User: The target is a DUF4440 domain-containing protein from an unclassified Rhizobacter.

Target sequence: MTPDAWNFPSADERQRIDAVLETYTSSVSAGDSQRFESQLLDLKIPFSGVWSELPASANLVTIQDYAGFRKSIFESGKQFKQRFSNIRIEQVGSVAQVSLDYETALKDAAFDGKGWKVLHLLKVDGRWKIASEFFTRYPR

Starting binder: SSELLAILEFLADYLSKYDVDEEMFNAFKSRFDSVIKDGQINDDTDAELKAMAAEILNDAAPH

Predicted starting complex, target first:
């Protein structure tokens, strides 16, 4: 990674993007949908993925928008915990891409396995907003 | 179809090795078997079965 590359955030922009990611996991862990949704560009953005272990012949893609995520995380009656690691950020102007590892579990359970997410962010009125998420799970 | 069978085989293998919700899997298997027995494979039943499979996976590993 070269600090002088055009697609690398300044320290200040990295801190602002890191704050979006912190709000993501803290609001999931608190069950706070209003705080989570404050970080989204729109409520109808993609939140889609596919499991890496699923054979190609199955042709099953988990297509959902944020509403599907909201149902699973905030409307299920279950309480979760979530953390991110291995965060990598690229940025050109008002566009950013973030990749990371995630772990999500029921609050009283141990983390078991992990996934990989890619987020696309847009800077709107001086604030970074999540514009899409794609996800998969690492093979166990 | 071959897609639905591949999904069934994946979920069955995953159930035997990992923490798939058995009640959710049994509901999927029962519906799958009913659709096949009655010859009702069409776009609507394909979408229904794929939605059930996606829900099983989202429950097993929330994102």
């Amino acid at each position: 990674m070269t600090p002088d590359a055009w697609n690398f955030p300044s320290a200040d922009e990295r801190q602002r993007i890191d704050a979006v990611l912190e709000t993501y996991t803290s609001s999931v862990s608190a069950g706070d949908s209003q705080r989570f949704e404050s970080q989204l560009l729109d409520l109808k953005i993609p939140f889609s993925g596919v499991w890496s272990e699923l054979p190609a012949s199955a042709n099953l893609v988990t297509i959902q928008d944020y509403a599907g995520f909201r149902k699973s995380i905030f409307e299920s009656g279950k309480q979760f915990k979530q953390r991110f690691s291995n965060i990598r950020i690229e940025q050109v102007g008002s566009v950013a891409q973030v990749s990371l590892d995630y772990e999500t579990a029921l609050k009283d359970a141990a983390f078991d396995g992990k996934g990989w997410k890619v987020l696309h962010l847009l800077k709107v009125d001086g604030r970074w907003k999540i514009a899409s998420e794609f996800f998969t799970r690492y093979p166990r | 179809s071959s897609e639905l069978l591949a999904i069934l085989e994946f979920l069955a293998d995953y159930l035997s090795k990992y923490d798939v919700d058995e009640e959710m899997f049994n509901a999927f298997k029962s519906r799958f078997d009913s659709v096949i027995k009655d010859g009702q494979i069409n776009d609507d039943t394909d979408a229904e079965l794929k939605a059930m499979a996606a829900e099983i996976l989202n429950d097993a590993a929330p994102h």

Reply: All structures and outcomes here come from computation, and none from experiment.

User: What happens if the binder's Ala6 goes to Ile, Ala54 to Glu and Leu57 to Met?

Reply: Ala6 is in helix 1 and the others are in helix 3. Their contacts are unknown, since the starting binder has no reliable placement on the target. The mutations are predicted to be neutral together. Placement stays uncertain, and the starting design remains the current lead.

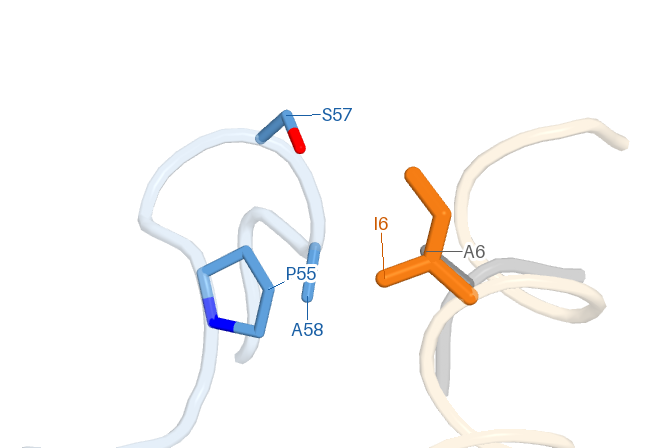
Binder Ala6 to Ile, with the old side chain gray, the new one orange, and target Pro55, Ser57 and Ala58 blue. In every panel, a dashed line is a polar contact in that particular model; only those that persist from model to model count as bonds in the text.

User: What about Glu3 to Gln?

Reply: Glu3, early in helix 1, has no established partner. Predicted binding is about the same, so removing this charge does not appear enough to settle the binder.

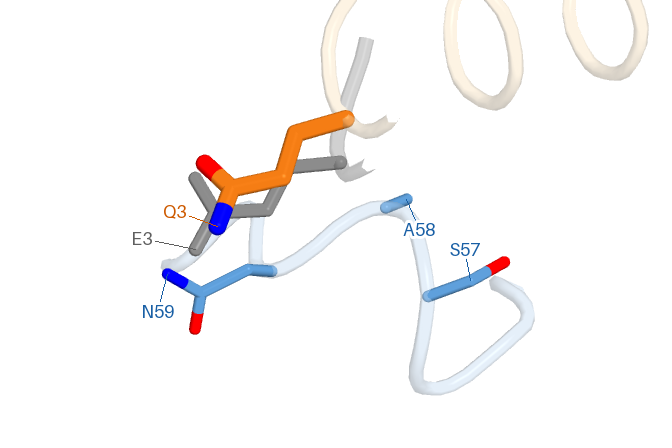
Binder Glu3 to Gln, near target Ser57, Ala58 and Asn59.

User: And Ala53 to Asp?

Reply: Ala53 lies in helix 3, its contacts unknown. The mutant is predicted to bind more weakly. No dependable pose explains this, though aspartate favors helices less than alanine does.

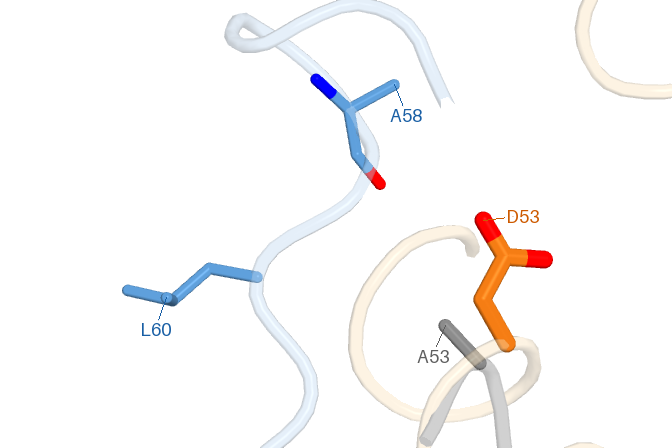
Binder Ala53 to Asp, beside target Ala58 and Leu60.

User: How do Leu57 to Asp, Ala60 to Ser and Ala61 to Leu fare?

Reply: These span the end of helix 3 and the tail loop, with no assignable contacts. The combination is predicted to be deleterious. The pose remains unresolved, and no single mutation can be blamed.

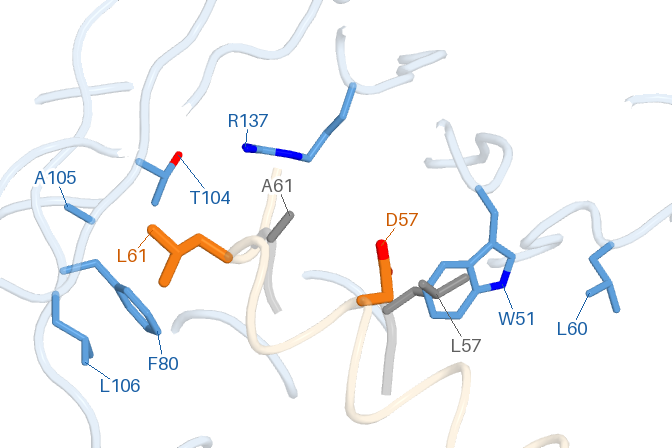
Binder Ala61 to Leu and Leu57 to Asp, with target Trp51, Leu60 and Phe80.

User: Suppose Ala6 goes to His and Ala61 to Phe?

Reply: Neither alanine has a known partner. The pair is predicted to be neutral: adding rings to helix 1 and the tail still yields no convincing interface.

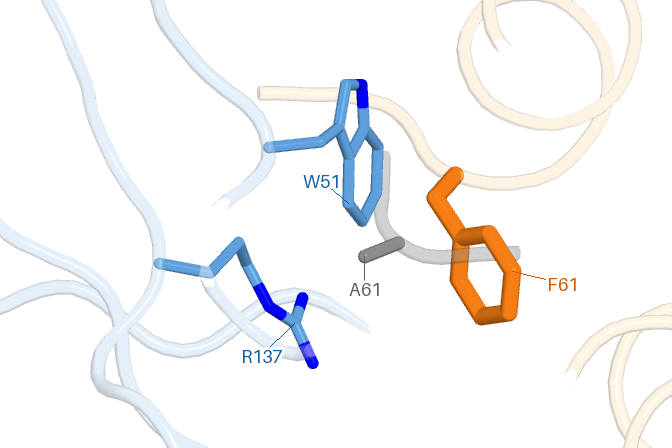
Binder Ala61 to Phe, near target Trp51 and Arg137.

User: What do Phe10 to Arg and Lys50 to Asp do?

Reply: They alter helices 1 and 3, where contacts are undetermined. This mutant is predicted to bind more weakly. It loses an aromatic ring and reverses a charge, but without a trustworthy pose the cause stays open.

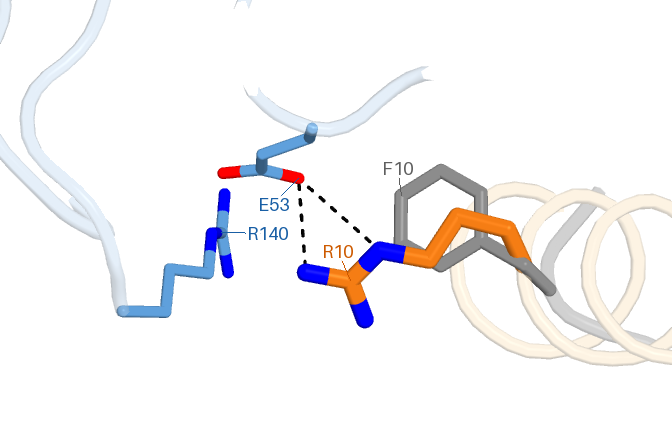
Binder Phe10 to Arg, with target Glu53 and Arg140, the old binder overlaid on the new pose.

User: How about Ser2 to Met, Asp19 to Asn and Lys50 to Tyr?

Reply: These sit in helix 1, the following loop and helix 3, without known partners. Predicted binding is essentially unchanged, and the binder's placement is still unclear.

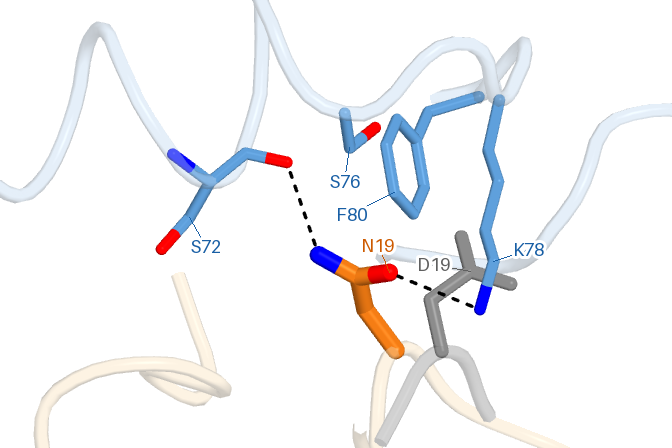
Binder Asp19 to Asn, with target Ser76, Lys78 and Phe80, the old binder overlaid on the new pose.

User: And Phe10 to Glu with Leu57 to Glu?

Reply: Both are hydrophobic helix residues with no contacts established. The pair is predicted to be deleterious, leaving the starting design as the current lead. There is no reliable pose, but the acids may remove nonpolar surface useful for folding or binding.

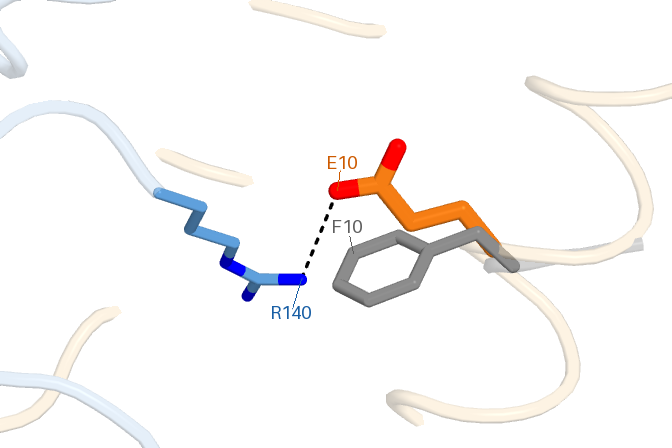
Binder Phe10 to Glu, with target Arg140, the old binder overlaid on the new pose.

User: What about His63 to Gln?

Reply: His63 ends the tail and has no known contacts. The mutant is predicted to bind more tightly and becomes the current lead.

A well-defined pose now appears. Gln63 hydrogen bonds to the backbone of target Phe47 and to target Gln64 and Glu133, while resting against target Phe69 and Phe135. Its own backbone hydrogen bonds to target Gln82 and Lys117. Glutamine's flexible side chain ends in an amide that both donates and accepts hydrogen bonds, which probably suits this polar, aromatic-lined site better than histidine's ring.

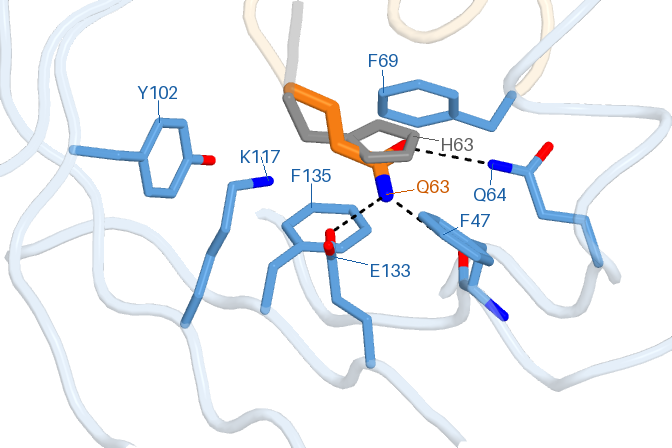
Binder His63 to Gln, among target Phe47, Gln64, Phe69, Glu133 and Phe135.

User: What follows from Asp19 to Pro, Ala53 to Lys and Gln63 to Leu?

Reply: Asp19's backbone hydrogen bonds to target Lys78, Ala53 touches target Leu60, and Gln63 holds the network just described. The mutant is predicted to bind far more weakly, and its pose becomes uncertain. Leucine cannot make glutamine's side-chain hydrogen bonds, a plausible cause, although the other mutations may contribute.

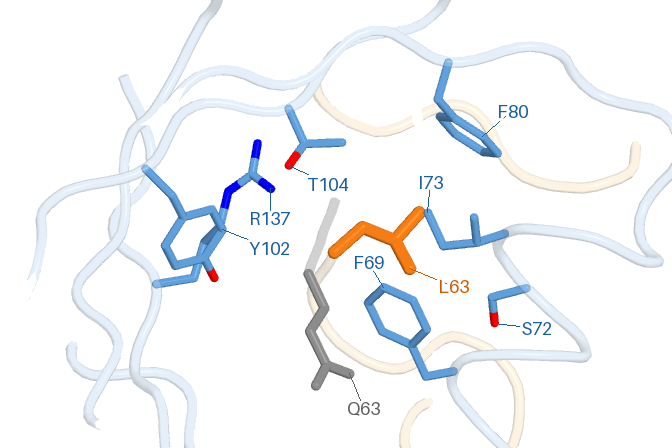
Binder Gln63 to Leu, among target Phe69, Ile73, Phe80 and Tyr102.

User: How do Ala54 to Phe and Asn58 to Leu fare?

Reply: In helix 3, Ala54 touches target Leu60. Asn58 hydrogen bonds to target Gln64 and, through its own backbone, to target Ser72. The pair is predicted to be beneficial, and both mutations enter the current lead.

Phe54 lies against target Trp51 and Gln64, and Leu58 against target Trp51 and Phe135. In helix 1, Glu3 gains packing and a hydrogen bond with target Asn59, and Ala6 meets target Ala58. Covering the target's aromatic surface may explain the gain, but neither mutation can be credited alone.

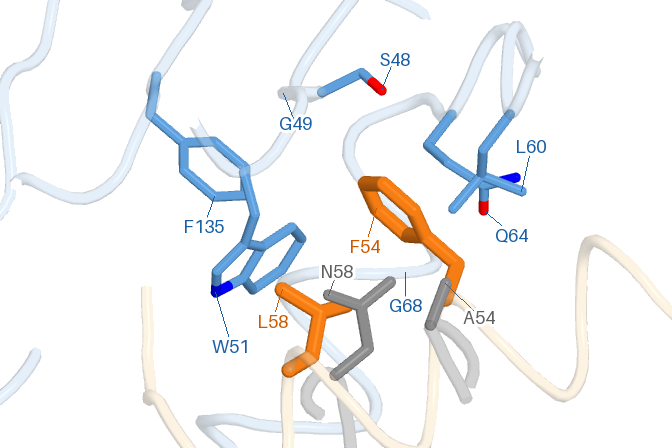
Binder Ala54 to Phe and Asn58 to Leu, with target Trp51, Leu60, Gln64 and Phe135.

User: What about Phe10 to Tyr with Ala61 to Val?

Reply: Phe10 rests on target Glu53 and Leu54, and Ala61 on target Trp51 and Arg137. The mutant is predicted to bind more weakly and can no longer be placed reliably. Either the added hydroxyl or the bulkier tail residue could disturb the fit.

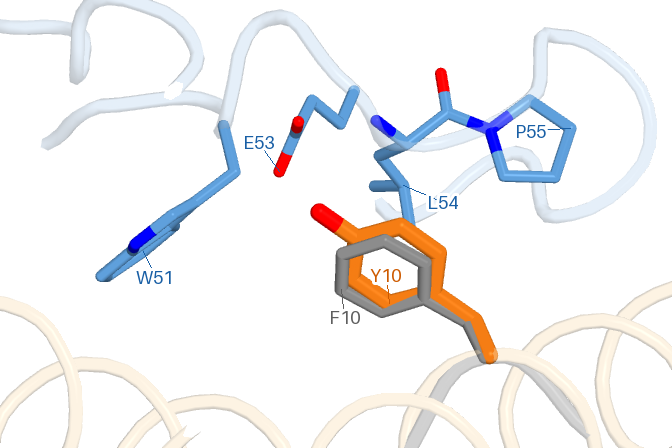
Binder Phe10 to Tyr, with target Trp51, Glu53 and Leu54, the mutant overlaid on the earlier pose.

User: And Ala61 to Val alone?

Reply: Ala61 again starts against target Trp51 and Arg137. The mutation is predicted to be deleterious, with no dependable pose. Branched valine may crowd this spot or constrain the tail. It could account for the previous loss, leaving the effect of Tyr10 unknown.

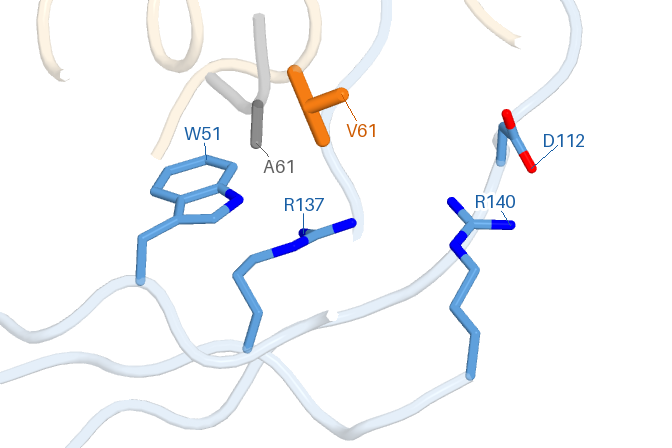
Binder Ala61 to Val, near target Trp51, Asp112 and Arg137.

User: What do Phe54 to Thr, Asp59 to Glu and Ala60 to Asp do?

Reply: Along helix 3, Phe54 touches target Trp51 and Gln64, Asp59 forms a salt bridge with target Lys78, and Ala60 has no lasting contact. The mutant is predicted to bind more tightly, so all three pass into the current lead.

Thr54 sits against target Thr62, Glu59 keeps the bridge to target Lys78, and Asp60 adds one to target Arg140. Better charge pairing with these basic residues is a reasonable explanation, though the individual effects are not separated.

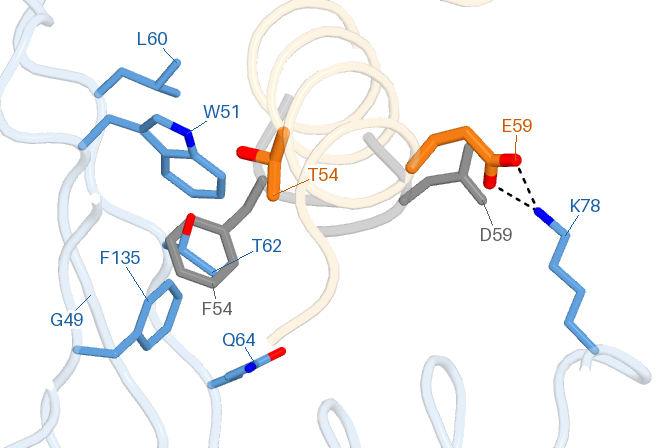
Binder Phe54 to Thr and Asp59 to Glu, with target Trp51, Thr62, Gln64 and Lys78.

User: Suppose Ala53 goes to Leu and Leu57 to Tyr?

Reply: Ala53 only grazes target Leu60, while Leu57 leans on target Trp51. Together the mutations are predicted to be strongly deleterious, and the defined pose is lost. Both enlarge side chains, which might hold helix 3 away from the target.

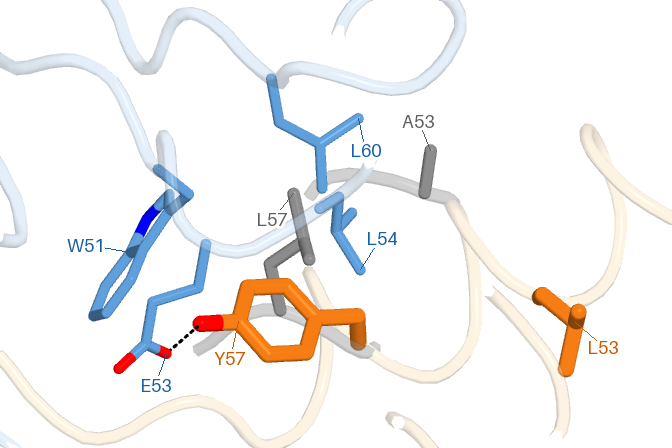
Binder Leu57 to Tyr and Ala53 to Leu, near target Trp51, Leu54 and Leu60.

User: How about Glu3 to Pro?

Reply: Glu3 contacts target Ala58 and Asn59, hydrogen bonding to the latter. This mutant is predicted to bind more weakly. Pro3 keeps only the contact with target Ala58, and although binder Leu58 picks up target Phe135, that apparently does not compensate. The lost hydrogen bond may matter, which would fit the earlier neutral result for glutamine, a side chain still able to form one.

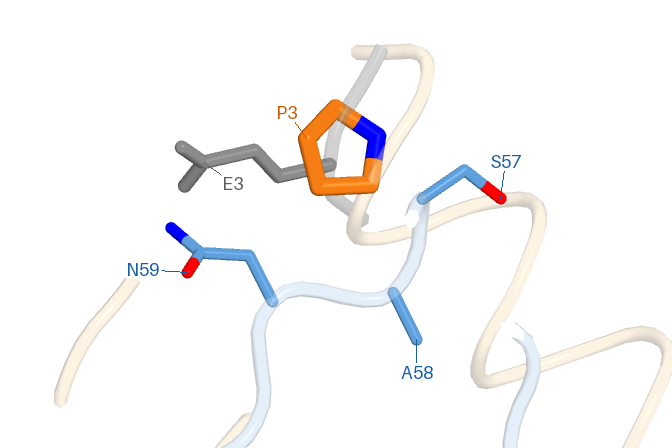
Binder Glu3 to Pro, beside target Ser57, Ala58 and Asn59.

User: What if Glu3 to Pro comes with Tyr18 to Phe and Leu57 to Tyr?

Reply: Glu3 meets target Ala58 and Asn59, Tyr18 at the end of helix 1 touches target Arg140, and Leu57 touches target Trp51. The mutant is predicted to bind much more weakly, with no clear placement. Tyr57 is shared with another large loss, making it a suspect, but its effect is not isolated.

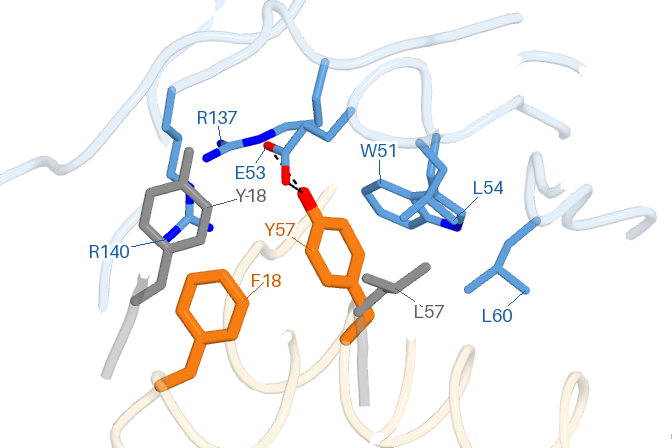
Binder Leu57 to Tyr and Tyr18 to Phe, with target Trp51, Leu60, Arg137 and Arg140.

User: And Glu3 to Met, Leu57 to Asn and Asp60 to Thr?

Reply: Glu3 hydrogen bonds to target Asn59, Leu57 lies against target Trp51, and Asp60 pairs with target Arg140. The set is predicted to be strongly deleterious. No new contacts can be trusted, but each mutation removes the chemistry behind an existing contact, so the losses may add up.

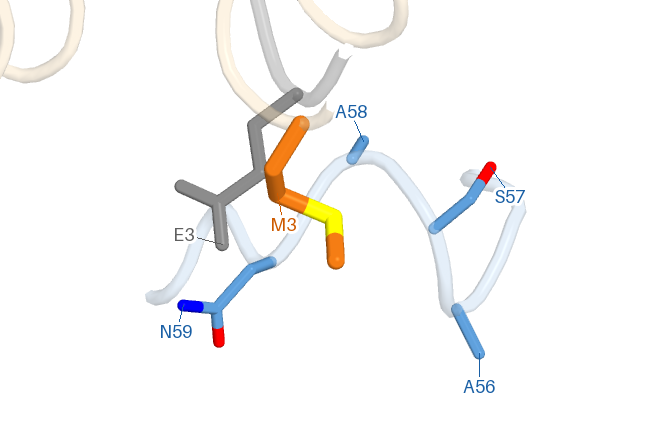
Binder Glu3 to Met, with target Ser57, Ala58 and Asn59, the mutant overlaid on the earlier pose.

User: What about Leu58 to Asn?

Reply: Leu58 rests on target Trp51, and this mutation restores the starting residue. The mutant is predicted to bind far more tightly and becomes the current lead.

Asn58 now hydrogen bonds to target Thr62. In helix 1, Phe10 gains contact with target Trp51 and Lys17 hydrogen bonds to the backbone of target Asp112, although binder Asp13 comes near that residue's like charge. A small polar side chain may let the binder settle differently, with helix 1 helping to cover the tryptophan. The earlier gain involving Leu58 may therefore have come from Phe54, or depended on it.

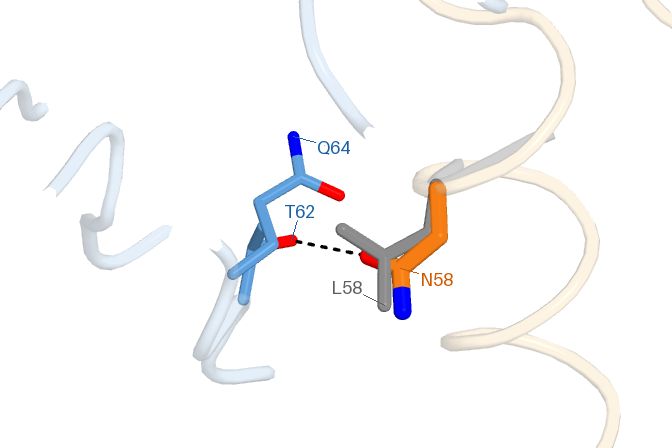
Binder Leu58 to Asn, with target Thr62 and Gln64, the old binder overlaid on the new pose.

User: Which design is best overall?

Reply: That last mutant is predicted to bind far more tightly than the start, with a confidently modelled interface. It carries Ala54 to Thr, Asp59 to Glu, Ala60 to Asp and His63 to Gln.

Final binder: SSELLAILEFLADYLSKYDVDEEMFNAFKSRFDSVIKDGQINDDTDAELKAMATEILNEDAPQ

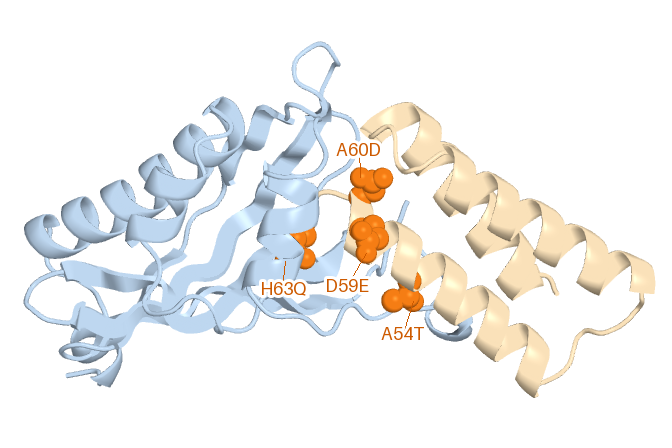
The final complex, with the target pale blue, the binder pale orange, and side chains that differ from the start as orange spheres.

User: What does this target want from a binder?

Reply: The predictions most clearly favor amides at binder positions 63 and 58, each supported by a single mutation. Gln63 hydrogen bonds within the site around target Phe47, Gln64 and Glu133, and Asn58 reaches target Thr62.

They also favor nonpolar cover for target Trp51, Leu54 and Leu60, supplied by binder Ile7, Phe10, Tyr14, Leu57 and a small Ala61. Nearby, binder Tyr14 and Tyr18 hydrogen bond to target Arg137, and binder Glu3 to target Ser57. Acids at binder positions 59 and 60 appear to suit the neighboring basic residues, pairing in the final model with target Lys71 and Lys78 respectively.

The predictions disfavor proline at binder position 3, aspartate at 53, leucine at 58 alongside Thr54, and valine at 61. With less certainty, because these come in combinations, they also argue against charge at 10, tyrosine, asparagine or an acid at 57, and leucine at 63.